# Designing a minibinder for a GTP cyclohydrolase I domain-containing protein

The target is a GTP cyclohydrolase I domain-containing protein from a Chloroflexota bacterium.

Target sequence (possibly a single domain): MTVILAPQAAFESIPPSQQIVHGPITYVSHCVRHGLPFFGRAYVGYIPTTERLAPATLRRMVLQAARHGEGSLESELGSMLQVCIKPAGVALVTRSAHDCIGPRLLEGETARRSTWQGRYRADPSLRTEFLALCDQGLA

Starting minibinder: QRERHIRILRKHMGRNLERQIRTAKDVKREFEEAAKIDPDDDLNQYTISQAELQIELREYVLRELEAQ

Predicted structure:
Amino acid sequence: MTVILAPQAAFESIPPSQQIVHGPITYVSHCVRHGLPFFGRAYVGYIPTTERLAPATLRRMVLQAARHGEGSLESELGSMLQVCIKPAGVALVTRSAHDCIGPRLLEGETARRSTWQGRYRADPSLRTEFLALCDQGLA
Amino acid sequence: QRERHIRILRKHMGRNLERQIRTAKDVKREFEEAAKIDPDDDLNQYTISQAELQIELREYVLRELEAQ
Repeated sequence: MTVILAPQAAFESIPPSQQIVHGPITYVSHCVRHGLPFFGRAYVGYIPTTERLAPATLRRMVLQAARHGEGSLESELGSMLQVCIKPAGVALVTRSAHDCIGPRLLEGETARRSTWQGRYRADPSLRTEFLALCDQGLA
Repeated sequence: QRERHIRILRKHMGRNLERQIRTAKDVKREFEEAAKIDPDDDLNQYTISQAELQIELREYVLRELEAQ
């Protein structure tokens, strides 16, 4: 089981099937309907091939993708990782509170979204392991 | 009956606004700590500015709601 935030050199011997999980990463985005800001928490997993990202670099990528608006983190992060390190898979779980003006203001609302790419899409056990790590909080 | 429903809605809006303000303040604090490590990172400053905007906006709305 791979622990997030490990030094890059420490992962040189990690088996191809092991995943690197990082989170929670707090981000800000904006609602597509009203343009108002909202915050969320992201957990990112990837299956390394030859390269790994420093945790600070991954955090920056999440923040950059999220700035493009609601949904952009979920739709863009995988492509950004593919360009940088060509991972065998990418997993993303986000939890956000859409506190925009309107009906949701009365009830409050949280949304949980997940995206699976590459090996995560093909292998349910990787998804299950990723979610278990996220539920443990990755303290 | 109508007045009671409006009062209930007003209370829920106030509670949600207060929660949103607390969340934004927590986010601001988190990113102010991150900025101490990397003071030139525009992404930290962007997030701080967005949190400040949300606090200002939500506090304004809360004050208007309480003035009714």

All structures and outcomes here are computed predictions, and experiments might show different effects on binding.

## Helix 3 and the target's V28, P37 and F39

Trial 1 made two substitutions in the binder's helix 3, Q50L and Q54M, and the pair outperformed the starting design in silico. The start had no reliable placement on the target. Now L50 rested against target V28, and M54 against target P37 and F39. Replacing polar glutamines with hydrophobic side chains plausibly gave the helix a face suited to this nonpolar patch, though neither substitution was tested alone. This design became the baseline.

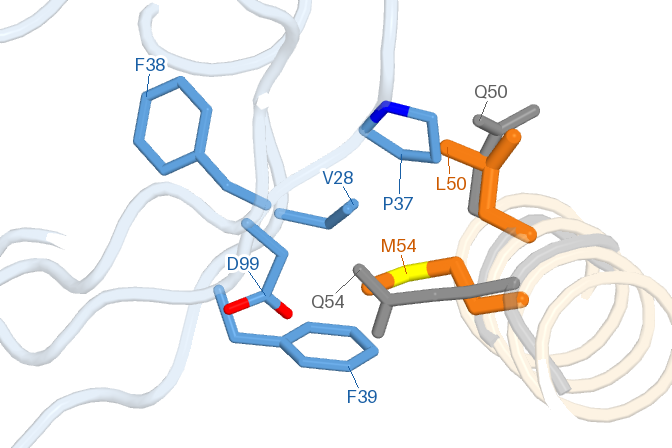
Q50L and Q54M near target V28, P37 and F39, with old side chains gray, new ones orange and target residues blue. In every panel, a dashed line is a polar contact in that particular model; only those that persist from model to model count as bonds in the text.

Trial 2 introduced Y46P, also in helix 3, and was predicted to be harmless. The tyrosine had lain against target V28 and R67, whereas proline only grazed R67. Binder L43 also lost contact with R67, and binder T47 with V28. The contacts do not explain why these losses, and a residue that usually strains helices, were tolerated. The baseline kept Y46.

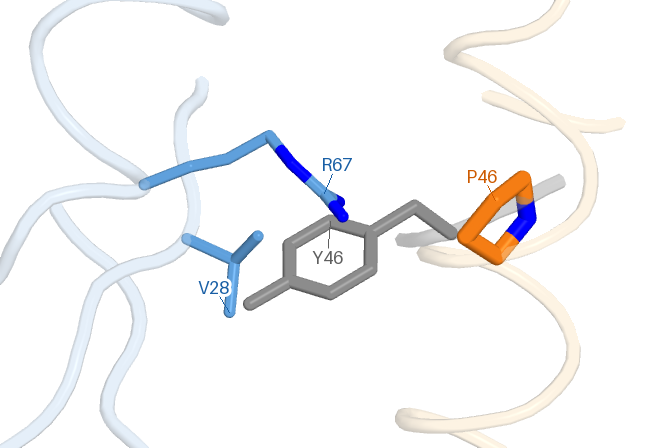
Y46P with target V28 and R67.

## The target's D99 loop and the helix around R60

In trial 3, T23R in the binder's helix 2 came out ahead in the prediction. Threonine had scarcely reached target F39, but arginine leaned on that ring and formed a salt bridge with target D99. Its long hydrocarbon stem and positive tip probably suit a spot where an aromatic residue sits near an acidic one. R23 was carried forward.

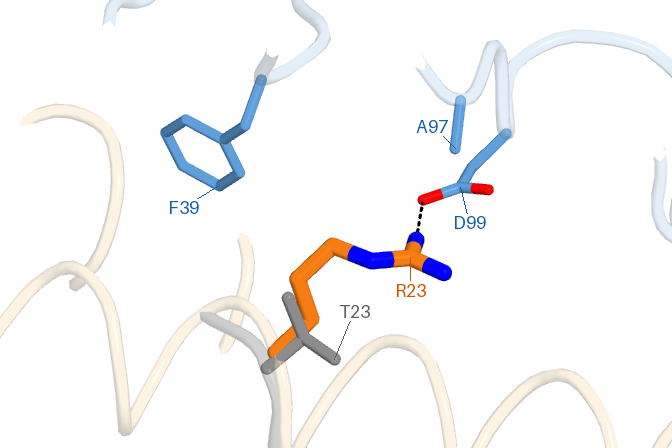
T23R with target F39, A97 and D99.

Trial 4 combined Q20R in helix 2 with L43E and R58Y in helix 3, and the design ranked higher. Q20 had simply touched target D99; R20 added a salt bridge to it and a hydrogen bond to the backbone of target H98. Y58 lay against D99 and hydrogen-bonded to it, where R58 had made only glancing contact. L43 had contacted target R60, L63, Q64 and R67, while E43 kept L63 and Q64 and formed a salt bridge with R67.

The pose also shifted, bringing binder H5 against target L36 and P37 and into a hydrogen bond with D99. Better polar pairing may explain the gain, but no one substitution can claim it. All three entered the baseline.

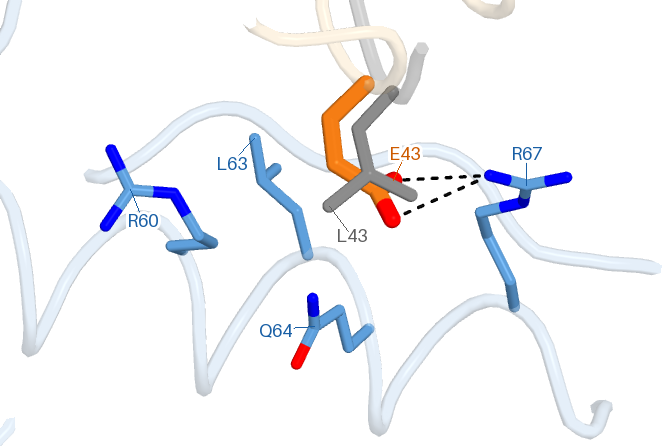
L43E with target R60, L63, Q64 and R67.

Trial 5 placed A34Y in helix 2 and left the ranking about level. Tyrosine settled against target R59, which alanine had hardly reached, but binder R20 lost its hydrogen bond to the target H98 backbone. Aromatic rings often pair well with arginine, yet here the gain and loss may have offset each other. Alanine stayed.

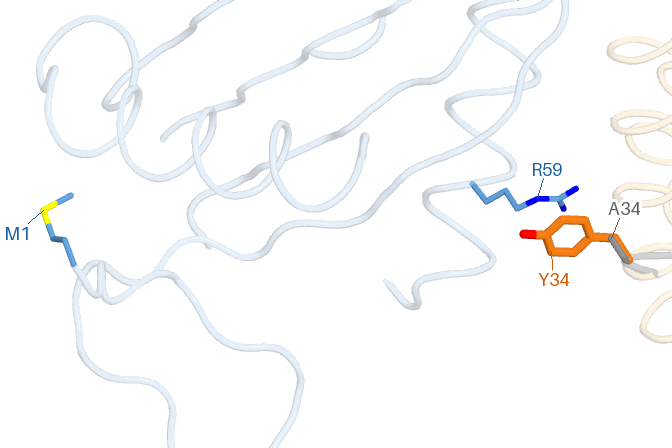
A34Y with target M1 and R59.

With H12T, in the loop after the binder's helix 1, trial 6 underperformed in silico. Histidine had hydrogen-bonded to the backbone of target D99; threonine touched target L106 instead. Binder R20 gained a bond to that backbone and binder A24 met target F39, but binder H5 lost its contacts with target L36, P37 and D99. The shorter side chain may have been unable to hold this part of the binder in place. H12 was retained.

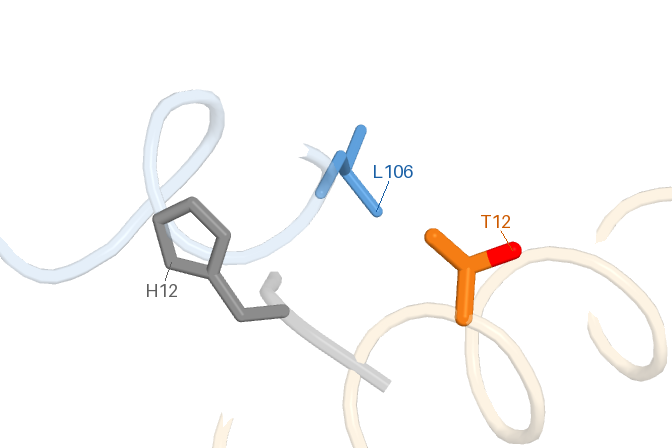
H12T with target L106, the old binder superimposed on the new pose.

Trial 7 tested Y58F in helix 3, which was predicted to be harmful. Tyrosine had both pressed against target D99 and hydrogen-bonded to it, while phenylalanine only brushed it. Binder H5 again lost L36, P37 and D99, although binder M13 reached target L106. The two side chains differ only by a hydroxyl, which suggests that this group helped secure the ring beside the aspartate. The baseline kept Y58.

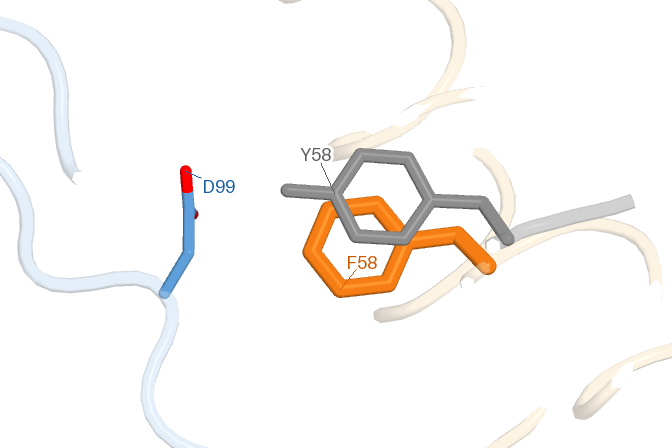
Y58F with target D99.

## Helix 1, its adjoining loop and helix 3

In trial 8, R4M in helix 1 was predicted to be helpful. Arginine had lain against target H34 and hydrogen-bonded to its backbone; methionine kept only the packing. Binder H5 took over the backbone bond while giving up target P37 and D99. Binder H12 and A24 gained packing against target D99 and F39, respectively, and binder I8 left target L36. An uncharged side chain may sit more comfortably against H34, though the many rearrangements leave the cause uncertain. M4 joined the baseline.

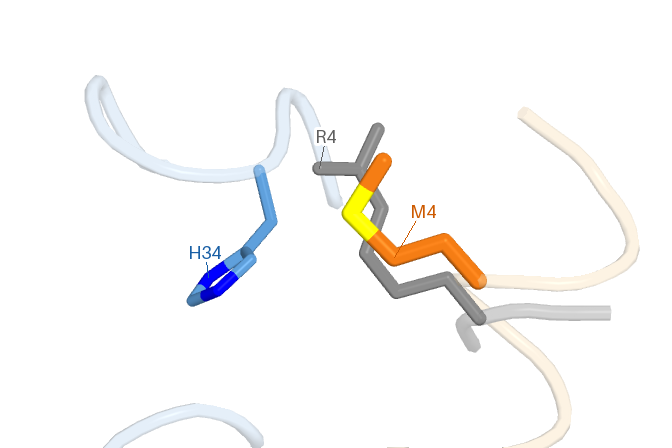
R4M with target H34.

Trial 9 reversed a charge in helix 3 with E43R and came out roughly even in the prediction. Glutamate's salt bridge to target R67 disappeared, and arginine brought its positive charge close to target R60. However, it kept the packing with target L63 and Q64, extended it to R60 and hydrogen-bonded to Q64. These contacts may have compensated, so the salt bridge appeared dispensable. E43 remained.

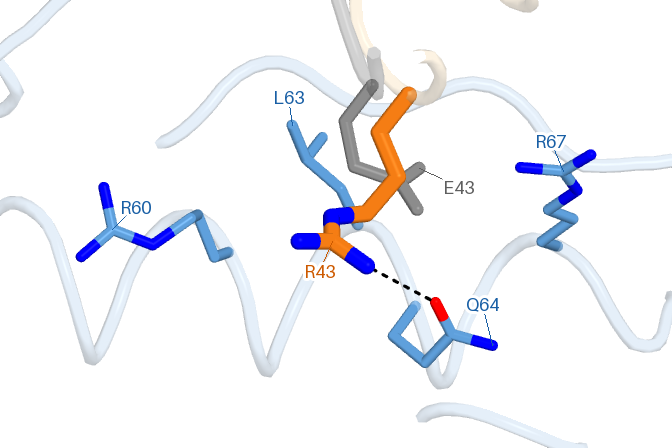
E43R with target R60, L63, Q64 and R67.

M13S, in the loop after helix 1, ranked higher in trial 10. Neither methionine nor serine made lasting contact with the target. Elsewhere, binder H5 traded its bond to the target H34 backbone for its earlier P37 and D99 contacts, and binder R20 bonded to the target H98 backbone. Binder A24 and T47 lost target F39 and V28, respectively. A small polar residue may suit this loop better, but direct contacts cannot explain the gain. S13 was carried forward.

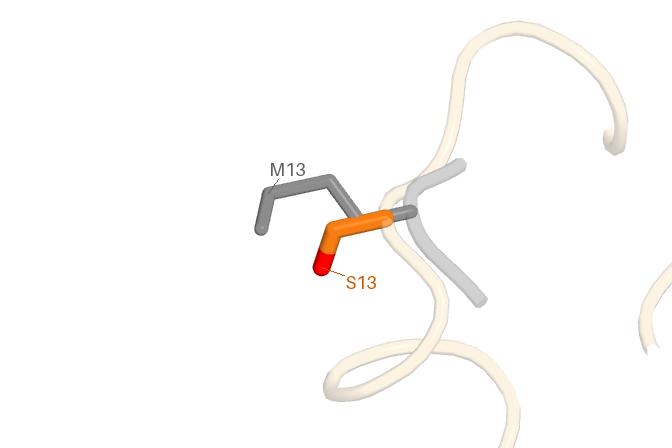
M13S, with no target residue near enough to be drawn.

Trial 11 tried Y46H in helix 3, and it performed much like the baseline in silico. The smaller ring kept tyrosine's contact with target R67 but lost V28, which binder T47 picked up. Binder A51 replaced M54 against target F39, and binder H5 swung from P37 and D99 to the H34 backbone. As with proline, the design seemed not to depend on tyrosine here. The baseline was unchanged.

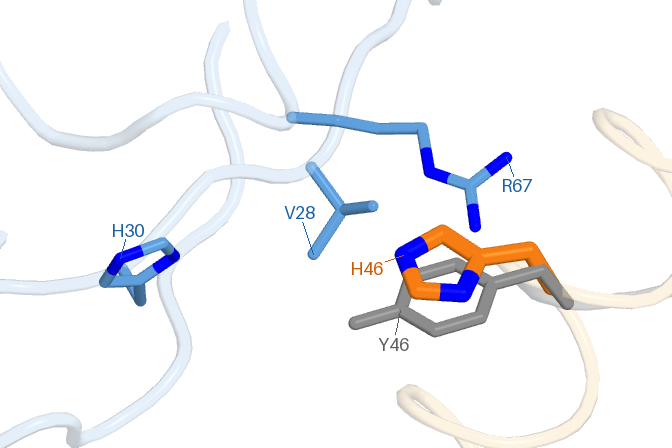
Y46H with target V28, H30 and R67.

For trial 12, L9Y in helix 1 was predicted to be harmless. Tyrosine lay against target D99 as leucine had, without adding a hydrogen bond. Binder I8 gained contact with target L36, while binder H5 lost its bond to D99. A hydroxyl near an aspartate probably helps only if geometry lets them pair. L9 stayed.

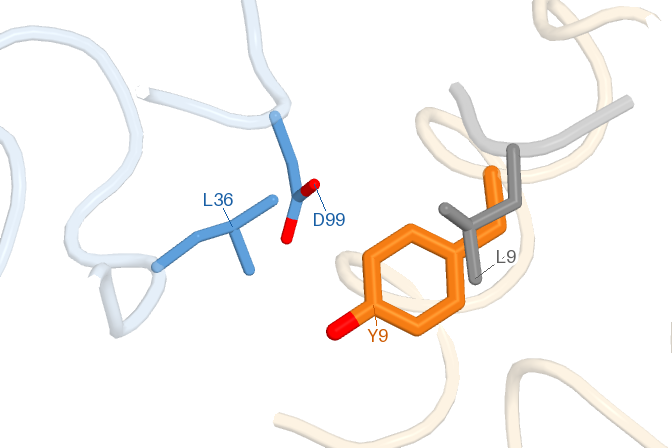
L9Y with target L36 and D99.

Trial 13 made the helix 1 substitution M4I, which ranked alongside the baseline. Isoleucine sat against target H34 just as methionine had, with no contact changes elsewhere. Either a flexible or a branched hydrophobic side chain therefore seemed adequate. M4 was kept.

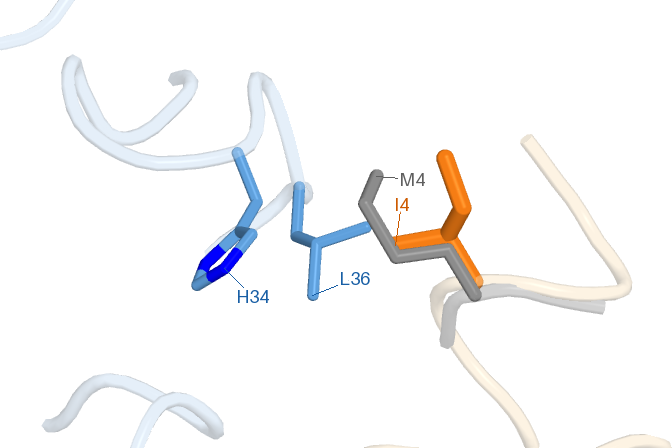
M4I with target H34 and L36.

## The hydrophobic patch and its polar surroundings

In trial 14, M54Y in helix 3 came out behind in the prediction. Methionine had contacted both target P37 and F39. Tyrosine kept P37 and hydrogen-bonded to its backbone but lost F39, and binder H5 also lost P37. The rigid ring probably fitted the patch less well than a flexible chain, and the new bond did not make up for it. The baseline retained M54.

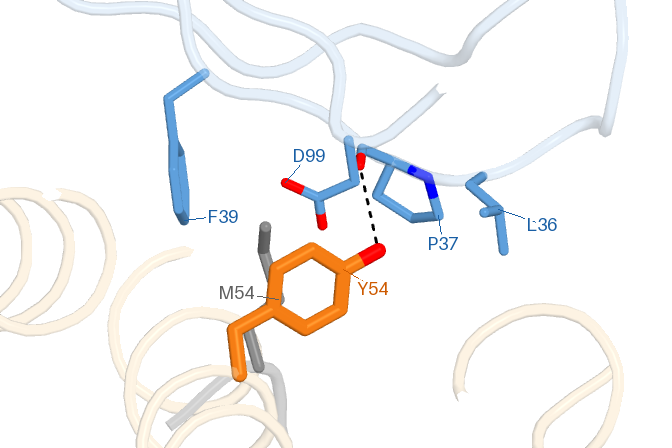
M54Y with target L36, P37, F39 and D99.

Trial 15 joined M4S and K11Q in helix 1 with Y58H in helix 3, and the combination ranked lower. Serine lost methionine's contact with target H34. Glutamine, like lysine, only skimmed target P103. Histidine preserved tyrosine's hydrogen bond to target D99 but not its packing, while binder I8 gained contact with target L36. Lost packing at position 4, position 58 or both is a plausible cause, but the trial cannot separate the substitutions. None was adopted.

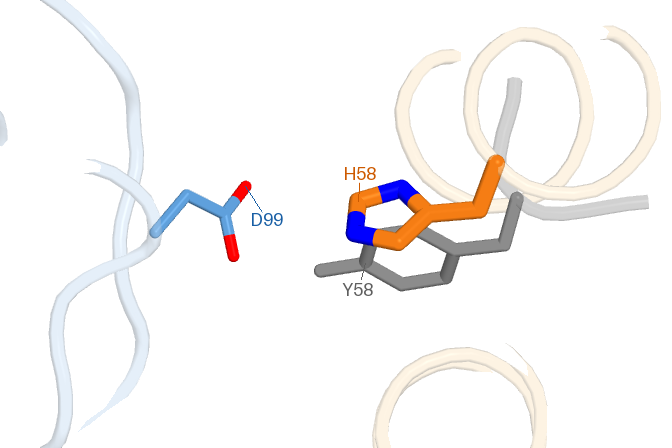
Y58H with target D99.

Trial 16 paired R20E and E30H in helix 2, and together they underperformed in silico. R20 had formed a salt bridge with target D99 and bonded to the H98 backbone, and E30 had hydrogen-bonded to target T26. Neither replacement held a stable contact. Binder H5 moved from P37 and D99 to the H34 backbone, binder I8 met D99, and binder H12 switched from D99's backbone to its side chain. Glutamate at position 20 was probably repelled by D99, although E30H may share the blame. Both were discarded.

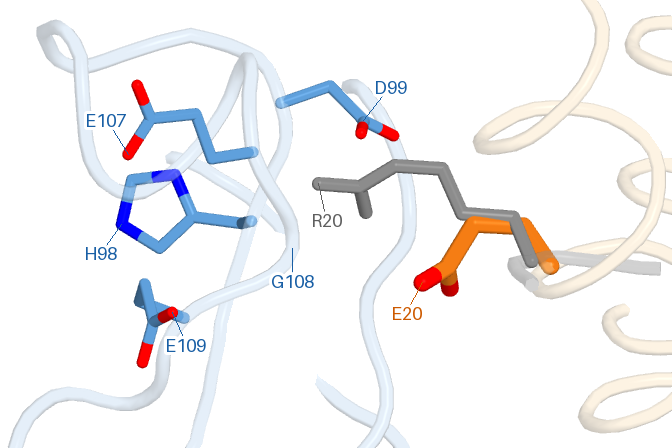
R20E with target H98, D99, E107, G108 and E109.

Trial 17 brought together A34Y in helix 2 and Y46H in helix 3, and the pair was predicted to be harmless. Y34 again lay against target R59, and H46 kept target R67 while losing V28. Binder H5, T47 and A51 rearranged as in trial 11, and binder R20 lost its H98 bond as in trial 5. Two individually neutral substitutions stayed neutral together, and the baseline stood.

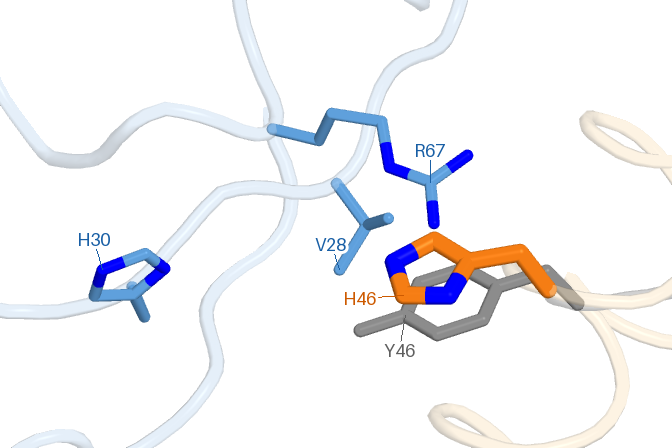
Y46H with target V28, H30 and R67.

## The resulting design

The best design came from trial 10 and carried R4M, M13S, Q20R, T23R, L43E, Q50L, Q54M and R58Y. It ranked far higher than the start and had a confidently predicted interface.

Final minibinder: QREMHIRILRKHSGRNLERRIRRAKDVKREFEEAAKIDPDDDENQYTISLAELMIELYEYVLRELEAQ

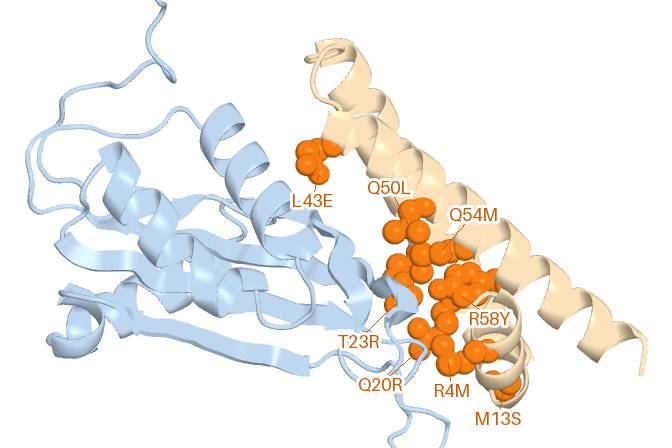
The whole final complex, with the target pale blue, the binder pale orange and side chains that differ from the start as orange spheres.

## What this target wants from a binder

The predictions favor hydrophobic side chains over target V28, P37 and F39, supplied by binder L50 and M54, with V27 also covering F39. Beside target H34, they favor methionine or isoleucine at binder position 4.

Around target D99, they favor positive charges and hydrogen-bond donors: arginine at binder positions 20 and 23, histidine at 12, and tyrosine at 58 for both packing and bonding. A small polar residue was preferred at loop position 13, apparently for indirect reasons.

Along the target's basic helix, binder D38 and D41 paired with R60, N44 bonded to R59 and F31 lay against L63, while binder E30 bonded to nearby target T26. None of these was tested alone. Binder positions 9, 34, 43 and 46 tolerated the alternatives tried against their baselines.

The predictions argue against threonine at binder position 12, tyrosine at 54 and phenylalanine at 58. Less certainly, because the substitutions came in groups, they discourage an acidic residue at 20, histidine at 30 or 58, and shrinking position 4 to serine.